The starting design is a 79-residue minibinder that lies against a phage tail assembly protein mainly through its first helix.

Target sequence: MSAKIYDISMYITNELPKVVITNDLIVTVNNRKSAVLNVQAMLTEVEKKSNAGELSEEDTSEIAIMEKALKILVGGKSADAINELDLPLPEYKKVYETIMAAATGEDPESLKETP

Starting design: NSPYSVEGFNMKIERIRFQNFLVQLEKAKQEFLRGEISFEELRRKAFRLKSRFSRGEFFKEEYERAVEEILERALRESQ

The predicted pose of the binder on its target:
């Protein structure tokens, strides 16, 4: 008699998603469990330092935190390339939300910008 | 909502901003208590801070309440 085998290999591709930002800029999103946990850990550390009075207002701005999250999820080179585009703020937020959706496995079209 | 969703991450970012706002609000109260600014100057600074920080979807009522409470506490503590 042999042990029962539960085979889920058809569901396991071990491939990372890509986000096309411009015709010349495509980034790979590191959505591995460790990278997603690192984003959460970064947010917790920012919160801890902010509560201790160790951070400036700019260090806790929405944009500054988004940039830190992007660096973790797409790497420093890709994050720098995105910053070099100097996008209008609504477009930068769209890039961020799309990358976050790719990281969490969500459909970016289901995400809506707040009014 | 999951803390690992886009909404969960956005809420945590907004919570961090709200916490920083509270720190700035307390600093402004201390300036008033030390006599460095008037109460009206404190009031204006508190509303300006709220306008600058409260830009997202979350914590809107908390921002309003915090301004009311810091101003009330400032007057009470200034006796």
């Amino acid at each position: 008699m042999s042990a029962k085998i539960y085979d889920i290999s058809m569901y396991i591709t071990n491939e990372l998603p890509k986000v096309v930002i411009t015709n010349d800029l495509i980034v790979t999103v590191n959505n591995r469990k460790s990278a997603v946990l690192n984003v959460q850990a970064m947010l917790t550390e920012v919160e801890k330092k902010s509560n201790a009075g160790e951070l400036s207002e700019e260090d806790t701005s929405e944009i500054a935190i988004m940039e830190k999250a992007l660096k973790i999820l797409v790497g420093g080179k890709s994050a720098d390339a995105i910053n070099e585009l100097d996008l209008p703020l609504p477009e930068y937020k769209k890039v961020y939300e799309t990358i976050m959706a790719a990281a969490t496995g969500e459909d970016p079209e289901s995400l809506k910008e707040t009014p | 909502n999951s803390p690992y969703s886009v909404e969960g991450f956005n809420m945590k970012i907004e919570r961090i901003r709200f916490q920083n706002f509270l720190v700035q609000l307390e600093k402004a109260k201390q300036e008033f208590l030390r006599g460095e600014i008037s109460f009206e100057e404190l009031r204006r600074k508190a509303f300006r801070l709220k306008s600058r920080f409260s830009r997202g979807e979350f914590f809107k009522e908390e921002y309003e309440r915090a301004v009311e409470e810091i101003l009330e506490r400032a007057l009470r503590e200034s006796q």

At one end of the interface, the binder's Tyr4, Val6 and Phe9 rest on a largely nonpolar target surface that includes Leu37, Val39, Leu43 and Met100. Further along, the binder's Ile13 and Ile16 pack against the target's Ile65 and its neighbours, while Lys12, Gln19 and Asn20 hydrogen-bond to the target's Thr44, Glu47 and Thr60, respectively. From the second helix, Arg52 and Phe53 reach the target's Glu57.

All structures and binding outcomes described here come from computation rather than experiment. Each design edits the binder and is compared with the reference, the best design up to that point.

## Design 1: Val6Arg

The Val6Arg change is predicted to hurt binding. In the reference, Val6 packs against the target's Met100, Ala101, Glu106 and Leu111, and its backbone hydrogen-bonds to Glu106. The arginine variant cannot be placed reliably on the target. A long, charged side chain probably fits poorly in this mostly nonpolar niche, despite the nearby glutamate.

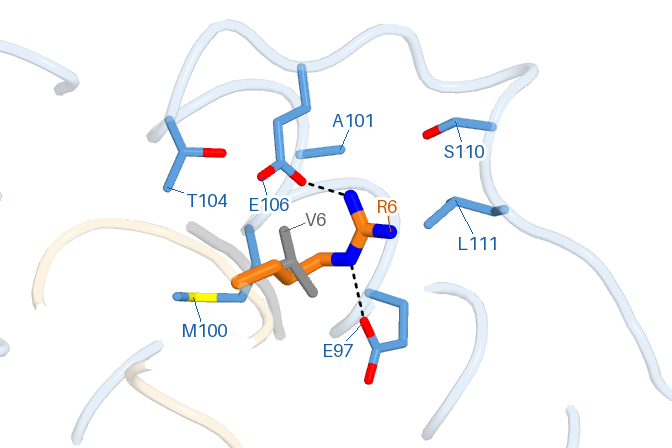
Val6Arg near the target's Met100, Ala101, Glu106 and Leu111, with the old side chain in gray, the new one in orange and target residues in blue. The close-ups each come from a single predicted structure, whose polar contacts are dashed; the text follows the consensus of the predictions, so the two can differ.

## Design 2: Asn10Ile

Asn10Ile probably makes a worse binder, according to the prediction. Asn10, on the first helix, only grazes the target's Tyr96, and with isoleucine the binding mode becomes uncertain. So light a contact does not explain the loss, although the position may prefer a polar side chain.

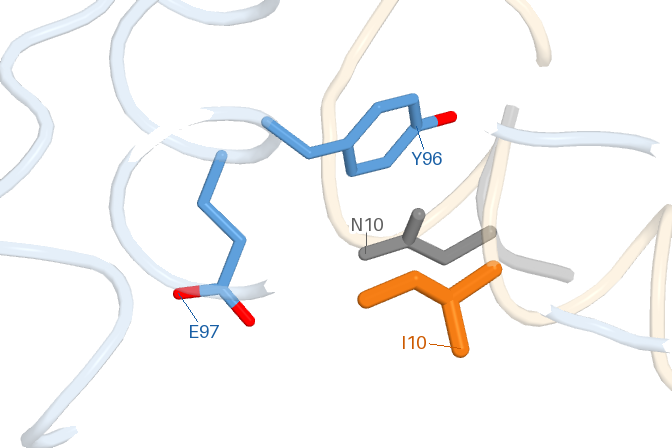
Asn10Ile beside the target's Tyr96 and Glu97.

## Design 3: Phe9Leu

With the reference as the baseline, Phe9Leu lowers predicted affinity for the target. Phe9 sits among the target's Val39, Gln40, Leu43, Met100 and Thr104, and no dependable complex emerges once it is replaced. Leucine is also hydrophobic, so the site seems to need the size and flat shape of the ring.

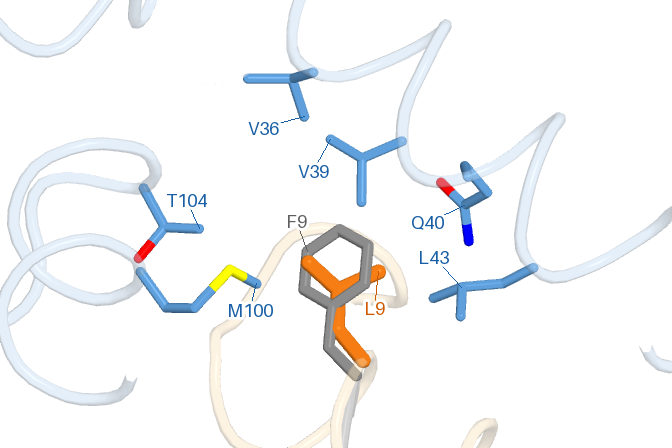
Phe9Leu among the target's Val39, Gln40, Leu43, Met100 and Thr104.

## Design 4: Ile16Gln

The Ile16Gln change is expected to weaken binding. Ile16 lies midway along the first helix, against the target's Leu43, Val46, Glu47, Thr60 and Ile65. The variant's position on the target is unresolved, plausibly because a polar amide is costly to bury against these mostly nonpolar surfaces.

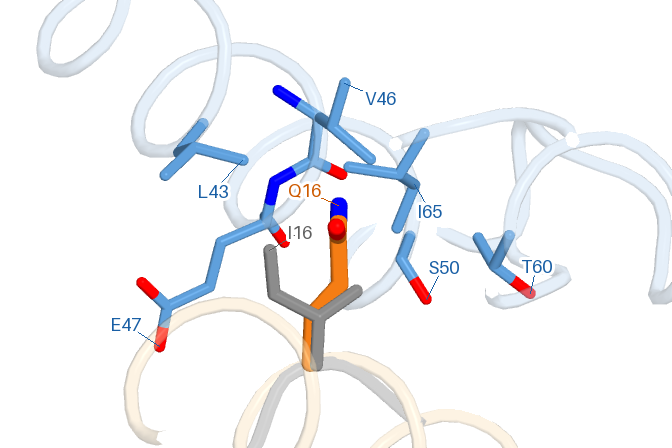
Ile16Gln, overlaid on the earlier design's pose, with the target's Leu43, Val46, Glu47, Thr60 and Ile65.

## Design 5: Gln19Arg

Gln19Arg is probably a neutral change for predicted binding. Gln19 touches and hydrogen-bonds to the target's Glu47, whereas arginine forms a salt bridge with it. Elsewhere, the binder gains hydrogen bonds to the target backbone, but its Ile16 loses the target's Ile65. Trading one polar interaction for another appears to bring little, and the starting design remains the reference.

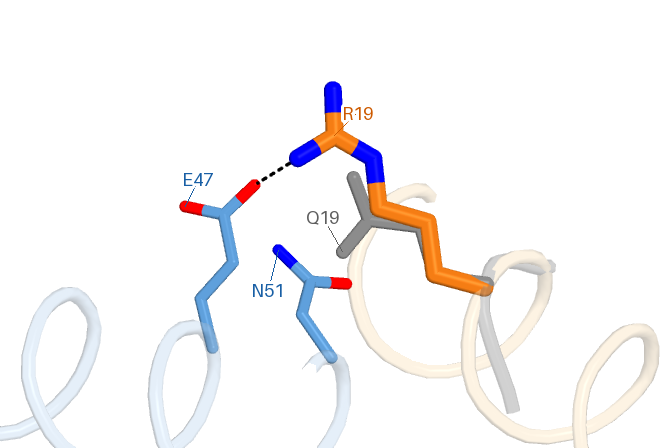
Gln19Arg beside the target's Glu47 and Asn51.

## Design 6: Val6Met

Relative to the reference, Val6Met reduces computed affinity. Methionine is nonpolar, like the valine that nestles by the target's Met100, Ala101 and Leu111, yet it gives no trustworthy binding mode. Since arginine behaves similarly, the likely problem is side-chain length rather than charge alone.

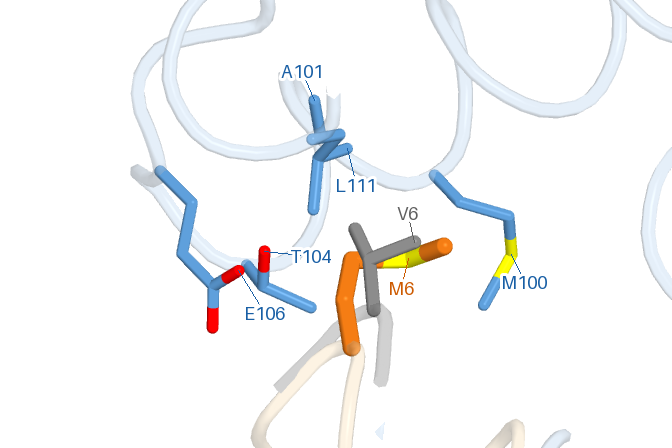
Val6Met with the target's Met100, Ala101, Thr104, Glu106 and Leu111.

## Design 7: Arg55Asn

The Arg55Asn change is predicted to help binding. Arg55, in a binder loop, has no persistent contact with the target, and asparagine merely brushes the target's Glu62. The binder's Arg17 gains a hydrogen bond to the target's Thr60 backbone and its Asn20 settles against Ser50, while its Ile16 loses Val46 and Ile65, and its Glu14 nears the like-charged Glu62. These mixed changes offer no clear explanation, and the benefit may be indirect. This design becomes the reference.

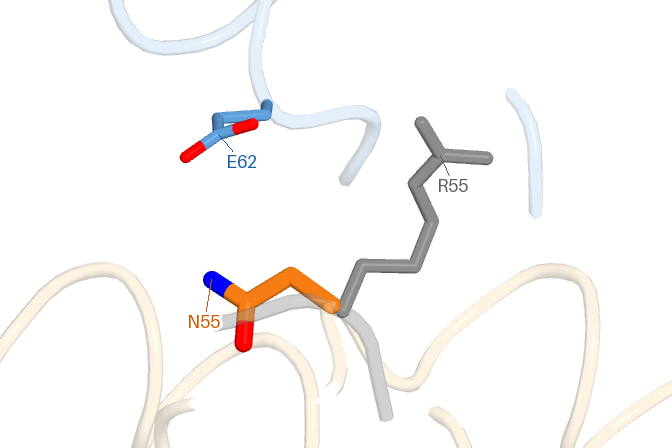
Arg55Asn near the target's Glu62.

## Design 8: Asn10Phe

Asn10Phe is modelled as a much worse binder. In the current reference, Asn10 hydrogen-bonds to the target's Tyr96. A phenyl ring cannot make that bond, and the variant has no well-defined placement. Together with the isoleucine result, this suggests that the position suits a small polar residue better than a hydrophobic one.

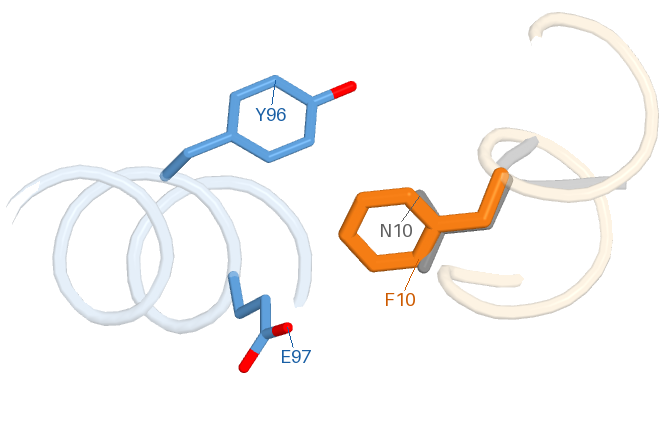
Asn10Phe next to the target's Tyr96 and Glu97.

## Design 9: Lys12Arg

Against the reference, Lys12Arg raises predicted affinity. Lys12 hydrogen-bonds to the target's Gln40 and Thr44 and lies against Leu43. Arginine keeps these interactions, adding a hydrogen bond to the Gln40 backbone and a salt bridge with Glu47. Its broad guanidinium group can serve several partners at once, which probably accounts for the gain. The edit is carried forward alongside Arg55Asn.

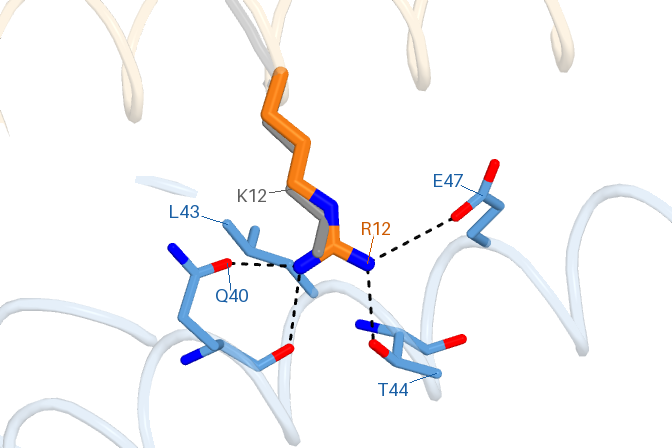
Lys12Arg with the target's Gln40, Leu43, Thr44 and Glu47.

## Design 10: Gln24Met + Phe53Tyr

The Gln24Met + Phe53Tyr change is expected to strengthen binding. On the first helix, Gln24 hydrogen-bonds to the backbone of the target's Leu55, whereas methionine rests against the neighbouring Ser56. On the second helix, tyrosine packs against the target's Glu57 as phenylalanine does. The binder's Glu14 also gains contact with the target's Glu62, though its Ile13 loses Leu43. Neither edit is tested alone, so the gain belongs to the pair, and both enter the reference.

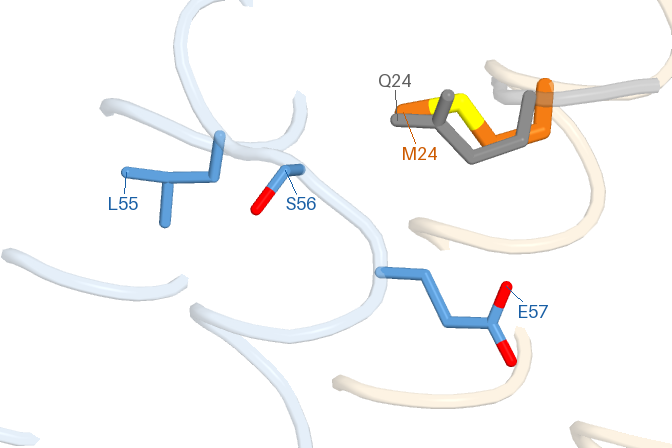
Gln24Met beside the target's Leu55, Ser56 and Glu57.

## Design 11: Phe9Lys

Phe9Lys gives a far worse binder in the prediction. It puts a flexible, charged chain where the ring meets the target's Val39, Leu43 and Met100, and the complex is no longer modelled with confidence. As with leucine, the aromatic bulk is lost, and burying a charge presumably adds to the cost.

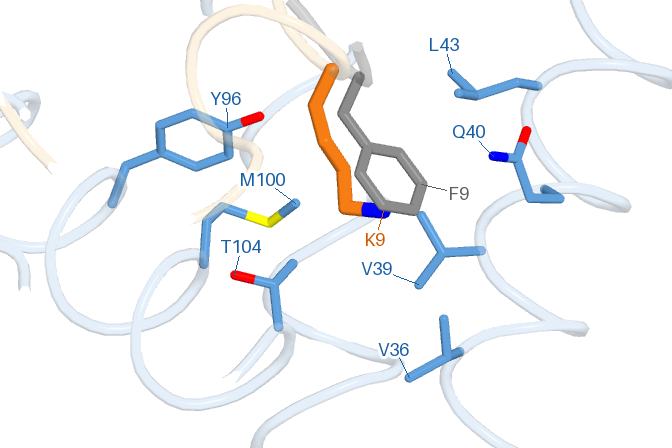
Phe9Lys, overlaid on the earlier design's pose, with the target's Val39, Gln40, Leu43, Met100 and Thr104.

## Design 12: Asn20Gln + Asn55Gln

With the reference as the baseline, Asn20Gln + Asn55Gln sharply lowers computed affinity. Asn20 packs against and hydrogen-bonds to the target's Ser50 and Thr60. The longer glutamine keeps the Ser50 bond but exchanges the Thr60 bond for one to the target's Leu55 backbone. The binder's Gln55 loses the faint contact with the target's Glu62, from which the binder's Glu14 and Arg17 also withdraw. The extra length may disturb a close polar fit, but the two edits' contributions cannot be separated.

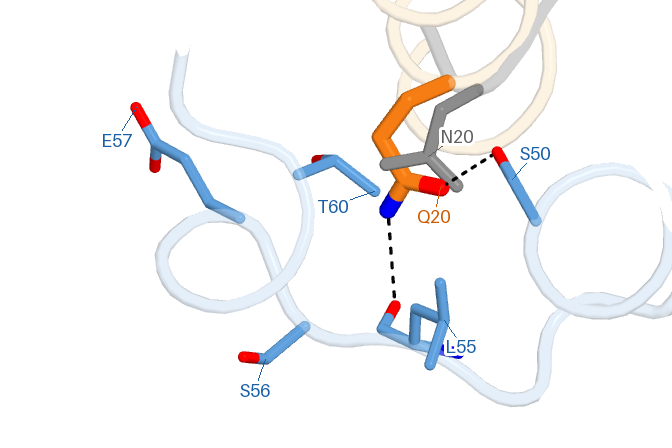
Asn20Gln with the target's Ser50, Leu55, Ser56 and Thr60.

## Design 13: Arg15Asp

The Arg15Asp change is predicted to impair binding. Arg15, on the first helix, makes only marginal contact with the target's Glu47, but aspartate brings a negative charge close to that carboxylate. Repulsion probably outweighs the contacts that the binder's Gln19 gains with the target's Glu47 and Asn51.

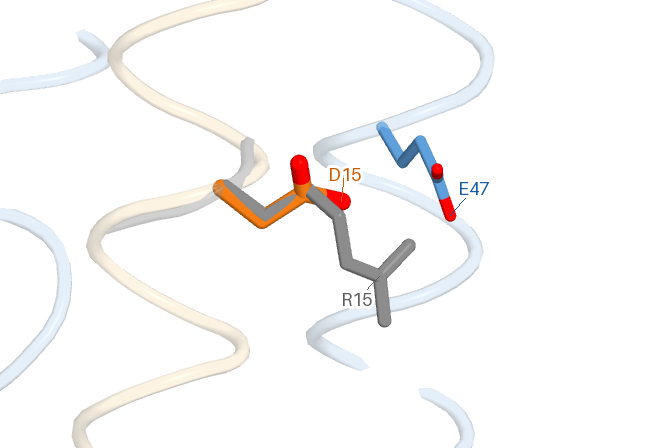
Arg15Asp near the target's Glu47.

## Design 14: Arg12Phe

Arg12Phe is expected to make a much poorer binder, and its placement on the target is uncertain. Phenylalanine might cover the target's Leu43, but it cannot reproduce arginine's hydrogen bonds to Gln40 and Thr44 or its salt bridge with Glu47. The order of arginine, lysine and then phenylalanine suggests that polar interactions matter most here.

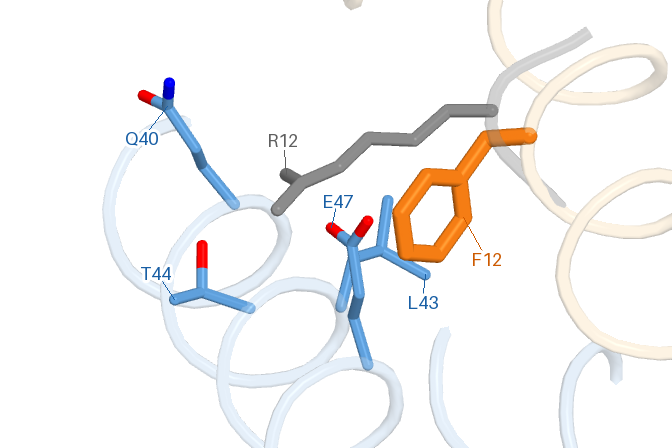
Arg12Phe with the target's Gln40, Leu43, Thr44 and Glu47.

## Design 15: Tyr4Leu

Compared with the reference, Tyr4Leu keeps predicted affinity near baseline. Tyr4, in the binder's N-terminal loop, packs against the target's Val36 and Leu37, whereas leucine only skims Val36, Gln40 and Thr104. The ring's packing at this edge therefore seems to contribute little. The reference retains tyrosine.

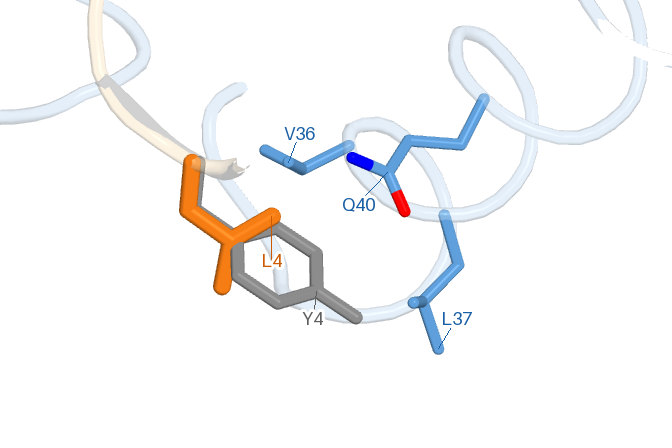
Tyr4Leu near the target's Val36, Leu37 and Gln40.

## Design 16: Lys27Arg

The Lys27Arg change is computed to be neutral for binding. Both side chains reach from the first helix to hydrogen-bond with the backbone of the target's Gly53. Unlike at position 12, arginine finds no additional partner, which may be why it brings no gain. The edit is not retained.

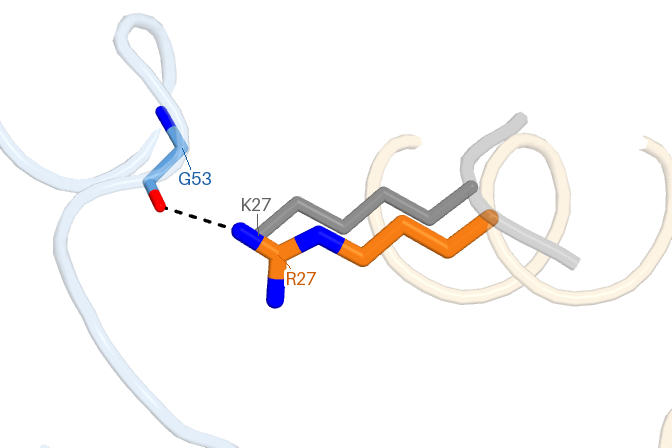
Lys27Arg beside the target's Gly53.

## Design 17: Arg17His

Arg17His probably makes a far worse binder, according to the model. Arg17 lies against the target's Glu62 and hydrogen-bonds to the Thr60 backbone, and histidine keeps only the Glu62 contact. The binder's Asn20 and Met24 also lose their packing on the target's Ser50 and Ser56, although its Tyr53 gains a hydrogen bond to Glu57. Shorter and mostly uncharged, histidine seems unable to hold this stretch of helix against the acidic surface.

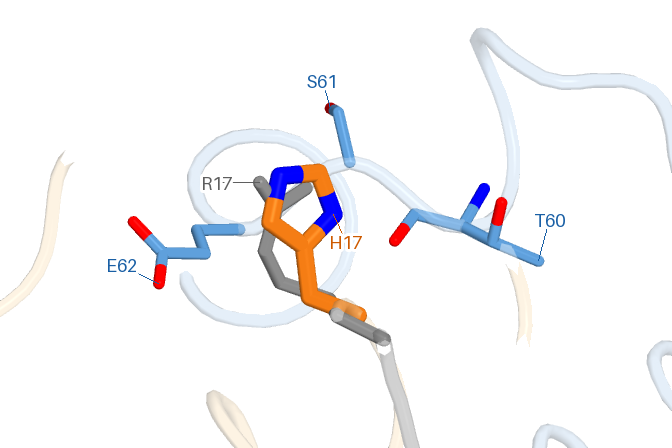
Arg17His with the target's Thr60, Ser61 and Glu62.

## What the target favors

The best design overall is design 10, which carries Lys12Arg + Gln24Met + Phe53Tyr + Arg55Asn. It has a confidently modelled interface and is predicted to bind far better than the starting design.

Final sequence: NSPYSVEGFNMRIERIRFQNFLVMLEKAKQEFLRGEISFEELRRKAFRLKSRYSNGEFFKEEYERAVEEILERALRESQ

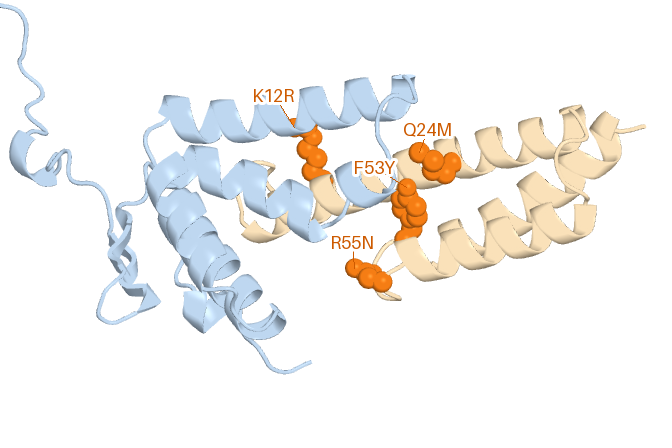
The final complex, with the target in pale blue, the binder in pale orange and the side chains that differ from the start as orange spheres.

The predictions favor a first helix anchored by well-fitted nonpolar side chains: compact Val6 by the target's Ala101 and Leu111, aromatic Phe9 between Val39 and Met100, and hydrophobic Ile16 against Leu43. Around these, they favor Arg12 spanning the target's Gln40, Thr44 and Glu47, Arg17 reaching Thr60 and Glu62, and a small polar Asn10 near Tyr96. Asparagine is preferred to arginine at binder position 55. The support for Met24 and Tyr53 applies only to the pair, and that for Asn20 rests on a double edit. Binder positions 4, 19 and 27 tolerate the substitutions tried.

The predictions argue against longer side chains at binder position 6, leucine or lysine at 9, a polar amide at 16, hydrophobic replacements at 10 or 12, histidine at 17, and a negative charge at 15, where it faces the target's Glu47.